# Fitting a minibinder to an anti-sigma factor antagonist

A binder for this site has to handle mixed chemistry. Leucines, valines and a phenylalanine offer oily surface to bury, but they lie among acidic side chains, hydroxyls and exposed backbone. Covering those polar groups strips away their water, a cost that new hydrogen bonds have to repay.

The target is an anti-sigma factor antagonist from Eubacteriales, possibly a single domain of it, and the binder is an 87-residue helical miniprotein. Every structure and outcome here comes from a prediction model, and nothing was measured.

Target sequence: MLELQTIVKGTDRMIELIGELDIATVDKFKTSVEEARQGATALILNMEKLSFVDSTGVGGLLNVIKSLKNDNIDVKIRNLSAEVYEVFDLLGLPMLLGREVFEQRE

Starting binder: SVRRLVRAVFPFPDEEVLERLVEIAERNEDKAEELRRRIGRAYVLAYGLPEEERKRVLIERLEEYIEEEENEEMKRMARIIKEDLEQ

In silico complex, binder last:
């Protein structure tokens, strides 16, 4: 399903996403981000172990990242697989979020 | 794979619906990709709306697509998705 691990270093946060971000798991993801963002000035979403996303998961991701930007938290997505990036690109996520959110291109 | 992309965009379909959609998409790759982009993006942008409003928005987009599209297989694909949403 989805496992989330948060690493805290000062005001920086890194959330490891492990598994699948979809209709069944997006609420768990949002809850974890809400907890991790407290006191943060920067948050990295490490997607190295994210194996699948669906349109609902992408919608939740968009919602979360927009909320973080609105609170002036610097957000980055790191280590996308080619398969997950293909879904992001199909759904227009880089255009909707701005390319600066994506640190590493695969 | 076409199957992976159809599944990613349309999280509602059961396996029977998914197989029907995949068969049409494989025969109509470019048009099916366009439909996935159009409907998938509508799904992303409708996130956070109440369930009934989300369904209504998606159904409206599918109806617009069906009216515009000339390819009968693609009309059928859009109708299959629409009917699944109406369940």

The binder meets the target through its first and third helices and the loop after each. A script chooses the changes, all in the binder, and each candidate is compared with the baseline, the best design so far.

## P11->Y + R41->D + V44->S

In the starting binder, P11 grazes the target's D54 and S55. R41 hydrogen-bonds to the backbone of target L90 and rests on L91, while V44 sits against target S55, V58 and L91.

The combination is predicted to be very harmful and is dropped. No reliable pose emerges, so there are no new contacts to read. Plausibly, serine gives up oily contact and aspartate cannot donate the hydrogen bond that arginine did.

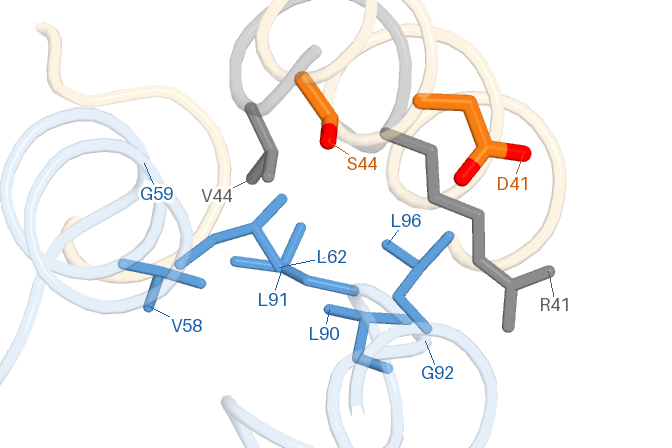
V44->S and R41->D overlaid on the baseline pose near target V58, L90 and L91, with old side chains gray, new ones orange and target residues blue. Here and below, any dashes link polar atoms that lie close in one sampled model; the discussion ignores those that don't recur across predictions.

## R41->Q + Y43->A + L62->A

Binder R41 again starts on the target's L90 and L91. Y43 leans on target S55, and the binder's L62 has no lasting contact with the target.

Predicted binding is stronger, and this becomes the baseline. Q41 keeps both the backbone hydrogen bond and the L91 contact, so a neutral donor appears sufficient. A43 only brushes S55, and A62 stays out of contact. Elsewhere, binder R4 settles on target F52 and P11 on D54. Less bulk may let the binder seat better, though no single change can claim the gain.

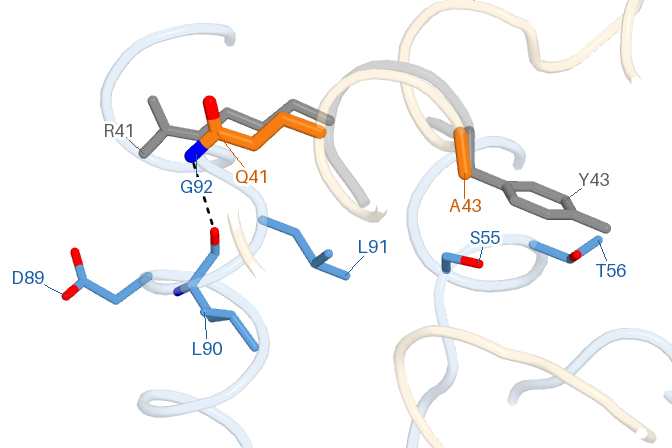
R41->Q and Y43->A with target S55, L90 and L91.

## R4->F + L5->I + A8->T

On the first helix, R4 hydrogen-bonds to the backbone of target S51 and lies on F52, and L5 touches target E86. A8 contacts the target's F52 and V87 and shares a backbone-to-backbone hydrogen bond with S55.

This candidate has much weaker predicted binding and is set aside. F4 reaches target F52, E83 and V87 but loses the S51 bond. I5 keeps E86, and T8 adds V53. Binder V9 loses its backbone hydrogen bond to S55, and L45 leaves target L96. Extra packing seems a poor trade for those polar links.

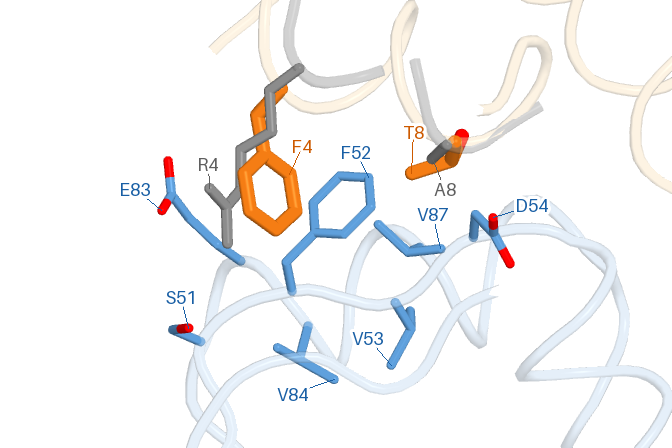
A8->T and R4->F with target S51, F52, V53 and V87.

## A8->Q + V44->L

Both binder residues adjoin the target's S55, with A8 also on F52 and V87, and V44 on V58 and L91.

The pair is predicted to be very harmful, leaving the baseline unchanged. The model cannot place this binder with confidence. Both side chains grow where the proteins already meet closely, so crowding is a reasonable guess.

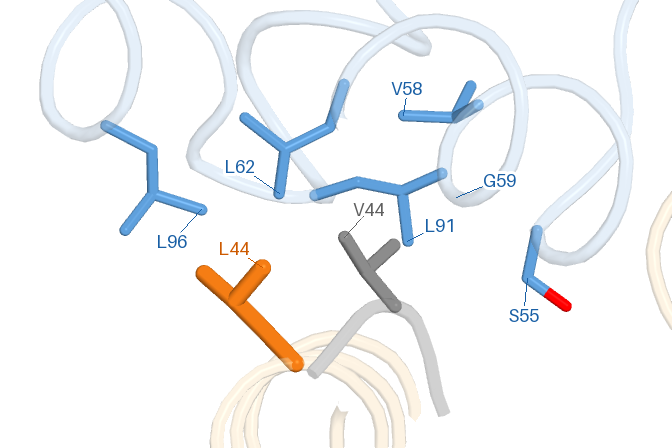
V44->L overlaid on the baseline pose near target S55, V58 and L91.

## P11->I + R36->L + L49->M

Binder P11 now rests on target D54. R36 skims target L90, and L49 makes no steady contact.

Together the changes are predicted to be helpful, and all carry forward. I11 lies against the target's I23 and T56, while L36 and M49 remain as peripheral as their predecessors. The first helix's contacts shift too: R4 and L5 gain target V87, L5 gains L90, and R4 and A8 leave F52. Nonpolar contact with I23 is a plausible contributor, though it is not tested alone.

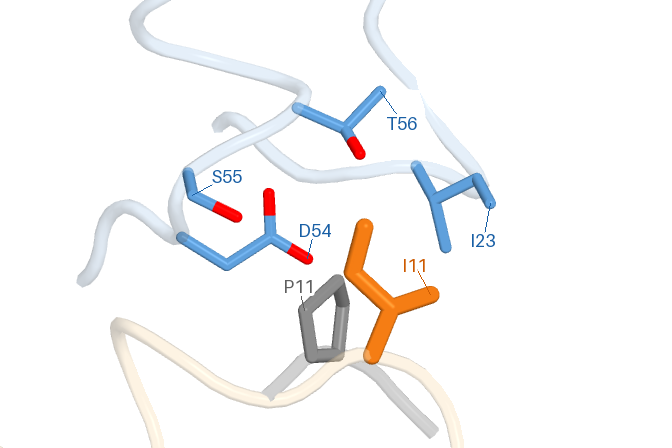
P11->I with target I23, D54 and T56.

## R4->H + L45->P + Y47->A

R4 bonds to the target's S51 backbone and touches its E83 and V87. L45 currently has no steady partner. Y47 spreads over target T56, G59, G60 and N63 and hydrogen-bonds to K30.

Predicted binding is far weaker, with no dependable pose, and the baseline stays. Glycines leave a helix surface open for a flat ring, which alanine cannot replace. Proline may also distort the binder's third helix, and histidine may fall short of S51.

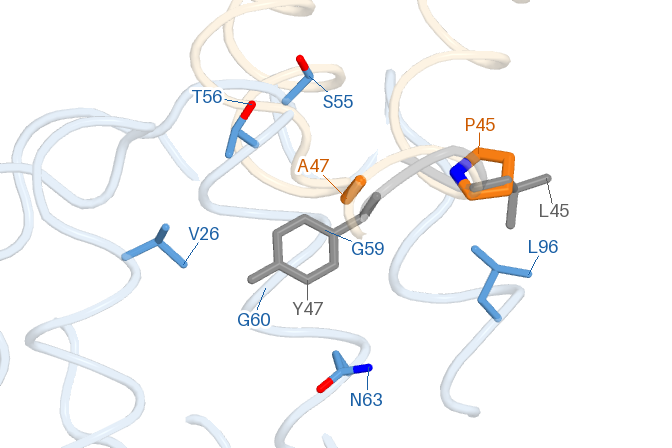
Y47->A and L45->P overlaid on the baseline pose near target T56, G59, G60 and N63.

## E34->D + E83->R

Neither E34 nor the binder's own E83 has a steady contact with the target.

The changes are predicted to be harmless but bring no clear gain, so they are not kept. Both new residues remain off the interface, which probably explains why even a charge reversal passes unnoticed.

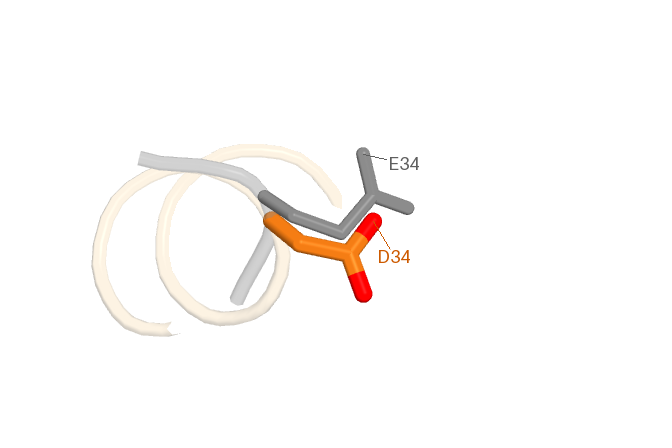
E34->D, with no target residue near enough to draw.

## S1->N + A8->Q + I11->Q

Binder S1 grazes target E86. A8 holds the backbone bond to target S55 and touches V87, and I11 covers target I23 and T56.

Predicted binding is much weaker, and the candidate is discarded. N1 has no steady contact, but Q8 adds a hydrogen bond to the target's V53 backbone, and Q11 bonds to S55 and T56. Meanwhile, binder R4 and L5 lose V87, and L5 loses E86. The new bonds may not repay the cost of burying polar amides and displacing the helix.

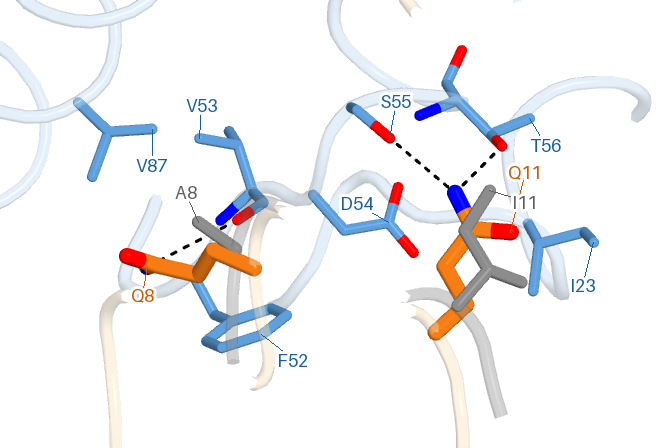
A8->Q and I11->Q with target I23, V53, S55 and T56.

## R4->M + F12->W + G40->A

R4 has its bond to target S51 and its contacts with E83 and V87. F12 rests on target I23, and G40 lies just within reach of target S55 and L91.

This set is predicted to be very harmful and goes no further. M4 touches the target's F52, E83 and V87, W12 adds A24, and A40 presses on L91. The S51 hydrogen bond is gone, however, and even a methyl group at binder position 40 may hold the proteins apart.

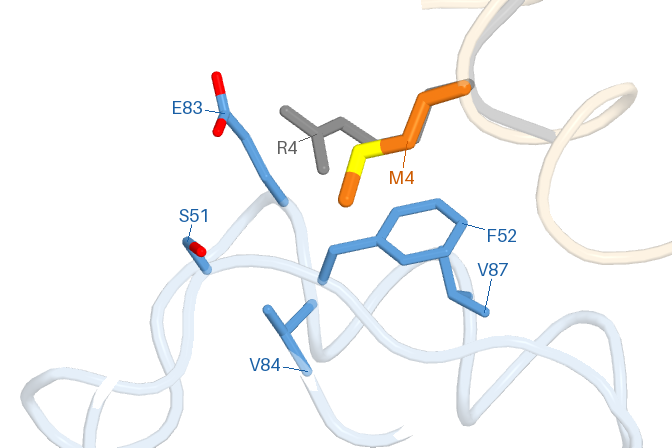
R4->M with target S51, F52, E83 and V87.

## L18->F + D84->H

Binder L18, in the second helix, and D84, in the fifth, both lack steady target contacts.

Predicted binding is about the same, and the baseline stands. Neither replacement reaches the target. Binder R4 loses target E83 and V87, and L5 loses V87, suggesting that those contacts are dispensable.

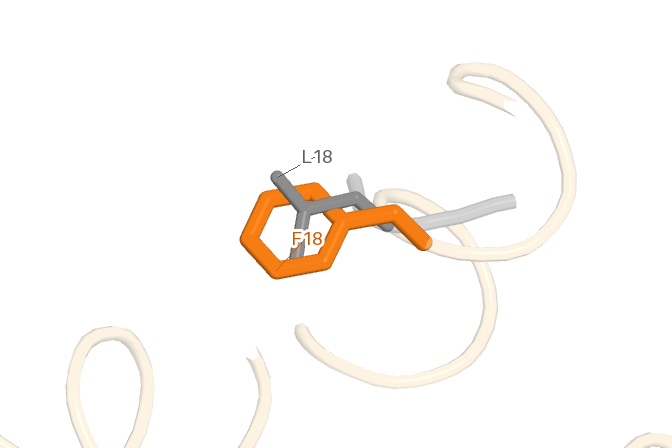
L18->F, with no target residue close enough to show.

## R4->T + A8->Y + Q41->F

Each of these binder residues hydrogen-bonds to target backbone: R4 to S51, A8 to S55 and Q41 to L90.

The three changes are predicted to be very harmful and are rejected. All of those bonds disappear. T4 barely reaches the target, Y8 lies across target F52, E83 and V87 with a hydrogen bond to E83, and F41 touches L96. The rings find new surface, apparently at the expense of a close backbone fit.

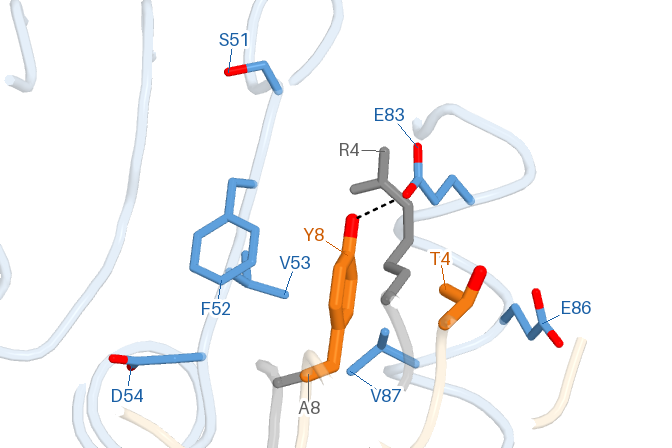
A8->Y and R4->T with target S51, F52, E83 and V87.

## I11->P + F12->E

These neighbors in the binder's loop both touch target I23, and I11 also touches T56.

Predicted binding is stronger, making this the new baseline. P11 contacts the target's I23 and D54, and E12 still lies on I23. Binder Q41 gains target G92 and L45 regains L96, while R4 and L5 leave V87. Proline may stiffen the loop, and glutamate can pack with its carbon stem while leaving its charge in water. Restoring proline also suggests that isoleucine was not essential to the earlier gain.

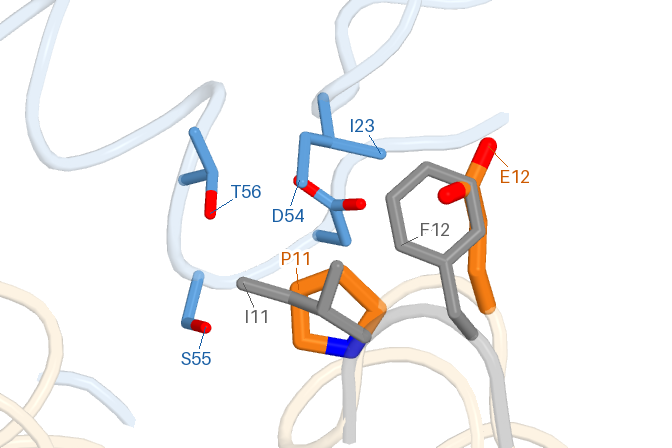
I11->P and F12->E with target I23, D54 and T56.

## P11->G + E12->K

The same binder positions change again, starting from P11 on target I23 and D54, and E12 on I23.

This pair is predicted to be harmful, so proline and glutamate stay. G11 scarcely touches D54, and K12 forms a salt bridge with target E20. Neither now covers I23. An exposed ion pair probably cannot make up for that loss and a floppier loop.

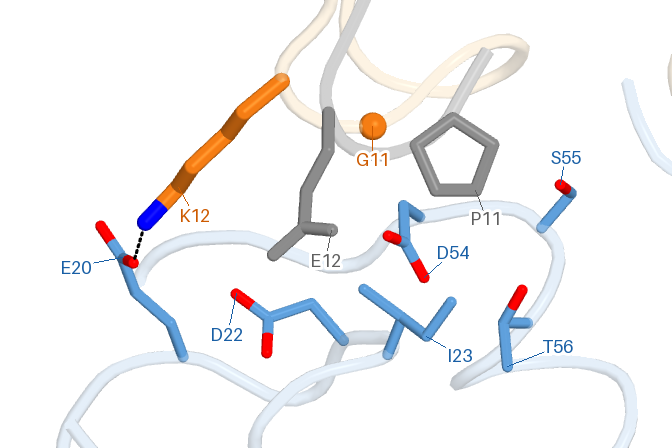
P11->G and E12->K with target E20, I23 and D54.

## L21->V + Q41->G + V44->I

Binder L21 is off the interface. Q41 bonds to the target's L90 backbone and touches L91 and G92, while V44 meets target S55, V58 and L91.

The candidate is passed over, with far weaker predicted binding. V21 remains remote, G41 loses the hydrogen bond, and I44 keeps V58 and L91 but loses S55. Binder E33 and L45 also leave target L90 and L96, so the third helix appears less well seated.

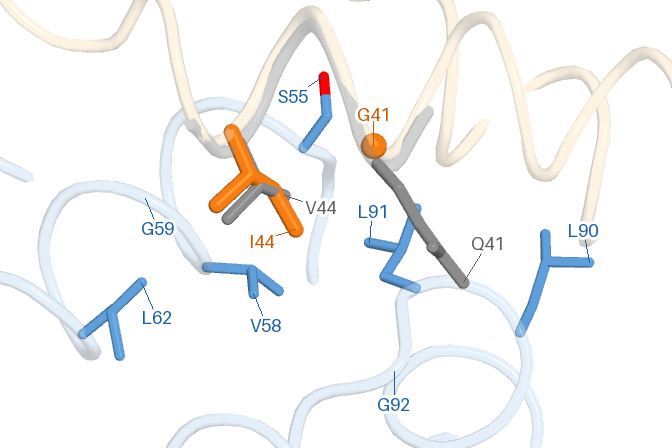
V44->I and Q41->G with target S55, V58, L90 and L91.

## A8->L + P11->N

A8 sits on target V87 with its backbone bonded to S55, and P11 covers target I23 and D54.

These changes are predicted to be very harmful and are not retained. Locally they look attractive: L8 keeps the S55 bond and adds target L91, and N11 hydrogen-bonds to D54 and T56. Yet binder R4 loses its S51 bond, and L5 leaves E86 and L90. The larger residue at position 8 may be levering the helix away.

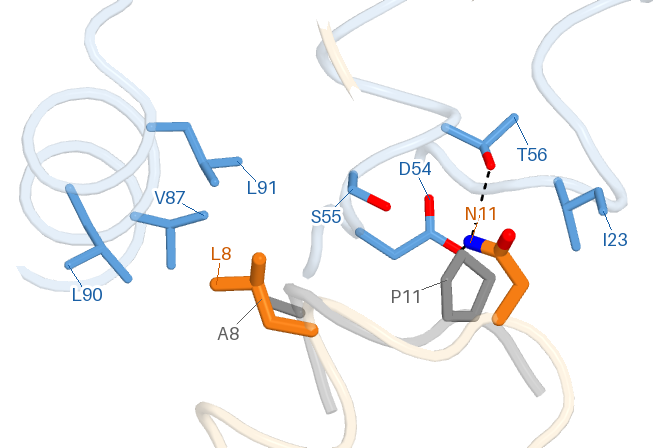
A8->L and P11->N with target D54, T56, V87 and L91.

## P11->L + R37->I + G40->L

Binder P11 contacts target I23 and D54. R37 bonds to the backbone of target D89 and lies on L90, and G40 barely meets target S55 and L91.

Predicted binding is much weaker and no trustworthy pose appears, so the baseline holds. Leucine may simply not fit where glycine was, in line with the candidate carrying A40, though the other changes could contribute.

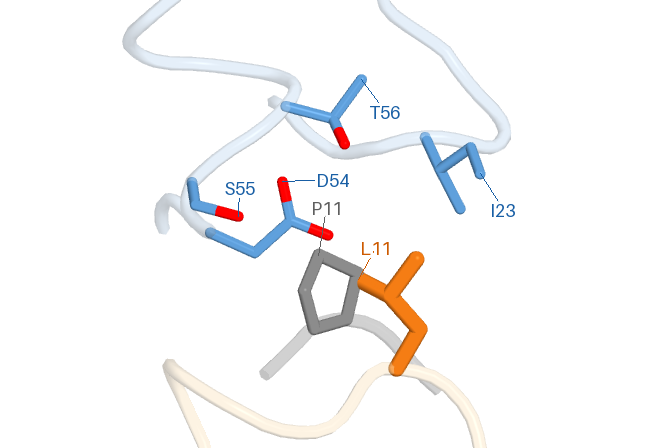
P11->L overlaid on the baseline pose near target I23, D54 and T56.

## E33->D + R37->Y + Q41->H

All three binder residues meet the target's L90. E33 and R37 rest against it, R37 also bonds to the D89 backbone, and Q41 bonds to the L90 backbone.

The set is predicted to be harmless, with no clear benefit, and is not adopted. D33 only grazes L90, but Y37 covers target L90 and L91. H41 bonds to the L91 backbone and touches L96. This edge seems to accept alternatives that preserve leucine packing and a backbone hydrogen bond.

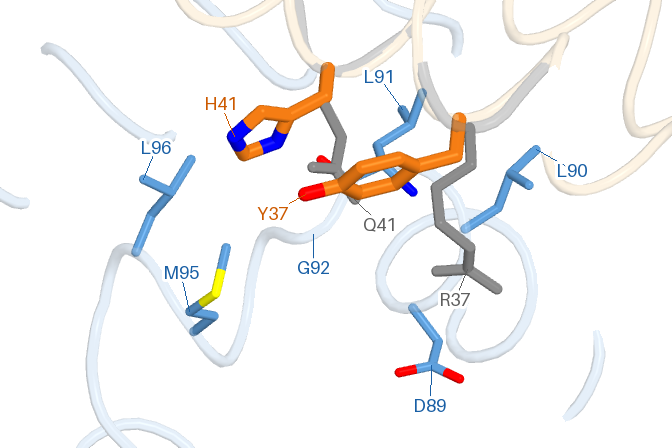
Q41->H and R37->Y with target D89, L90, L91 and L96.

## The resulting design

The best design is the one produced by I11->P + F12->E. Relative to the start, it carries F12->E + R36->L + R41->Q + Y43->A + L49->M + L62->A. Its predicted binding is much stronger, and its interface is modelled with confidence.

Final binder: SVRRLVRAVFPEPDEEVLERLVEIAERNEDKAEELLRRIGQAAVLAYGMPEEERKRVLIERAEEYIEEEENEEMKRMARIIKEDLEQ

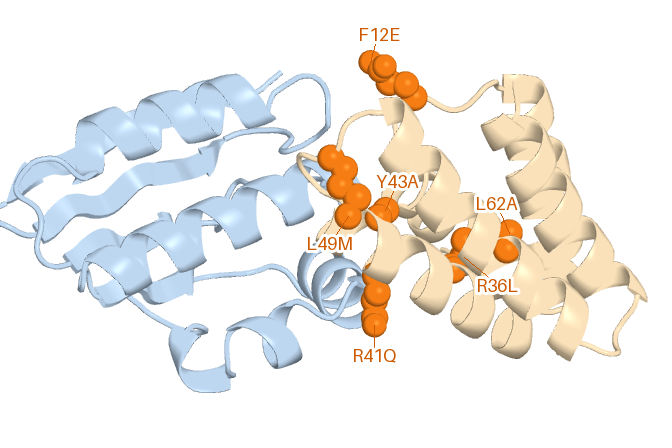
The whole final complex, with the target pale blue, the binder pale orange and side chains that differ from the start as orange spheres.

## What this target wants

Since changes always come in groups, the preferences at single positions are inferences. The predictions favor a close fit around the target's S55, with backbone hydrogen bonds from binder A8 and V9. They favor small residues at binder positions 8 and 40, and valine at 44 against target V58 and L91. Every candidate that alters A8, G40 or V44 fares much worse.

Around that center, they favor side chains that bond to target backbone: binder R4 to S51, and glutamine or perhaps histidine at 41 to L90 or L91. Binder position 37 can cover target L90 with arginine or tyrosine. Binder P11 and E12 suit target I23, while Y47 covers the target's G59 and G60 and reaches K30.

The things to avoid are bulk at the center, glycine or polar amides at binder position 11, and trading backbone hydrogen bonds for extra oily contact. In these models, added contacts often accompany weaker predicted binding when the existing fit is disturbed.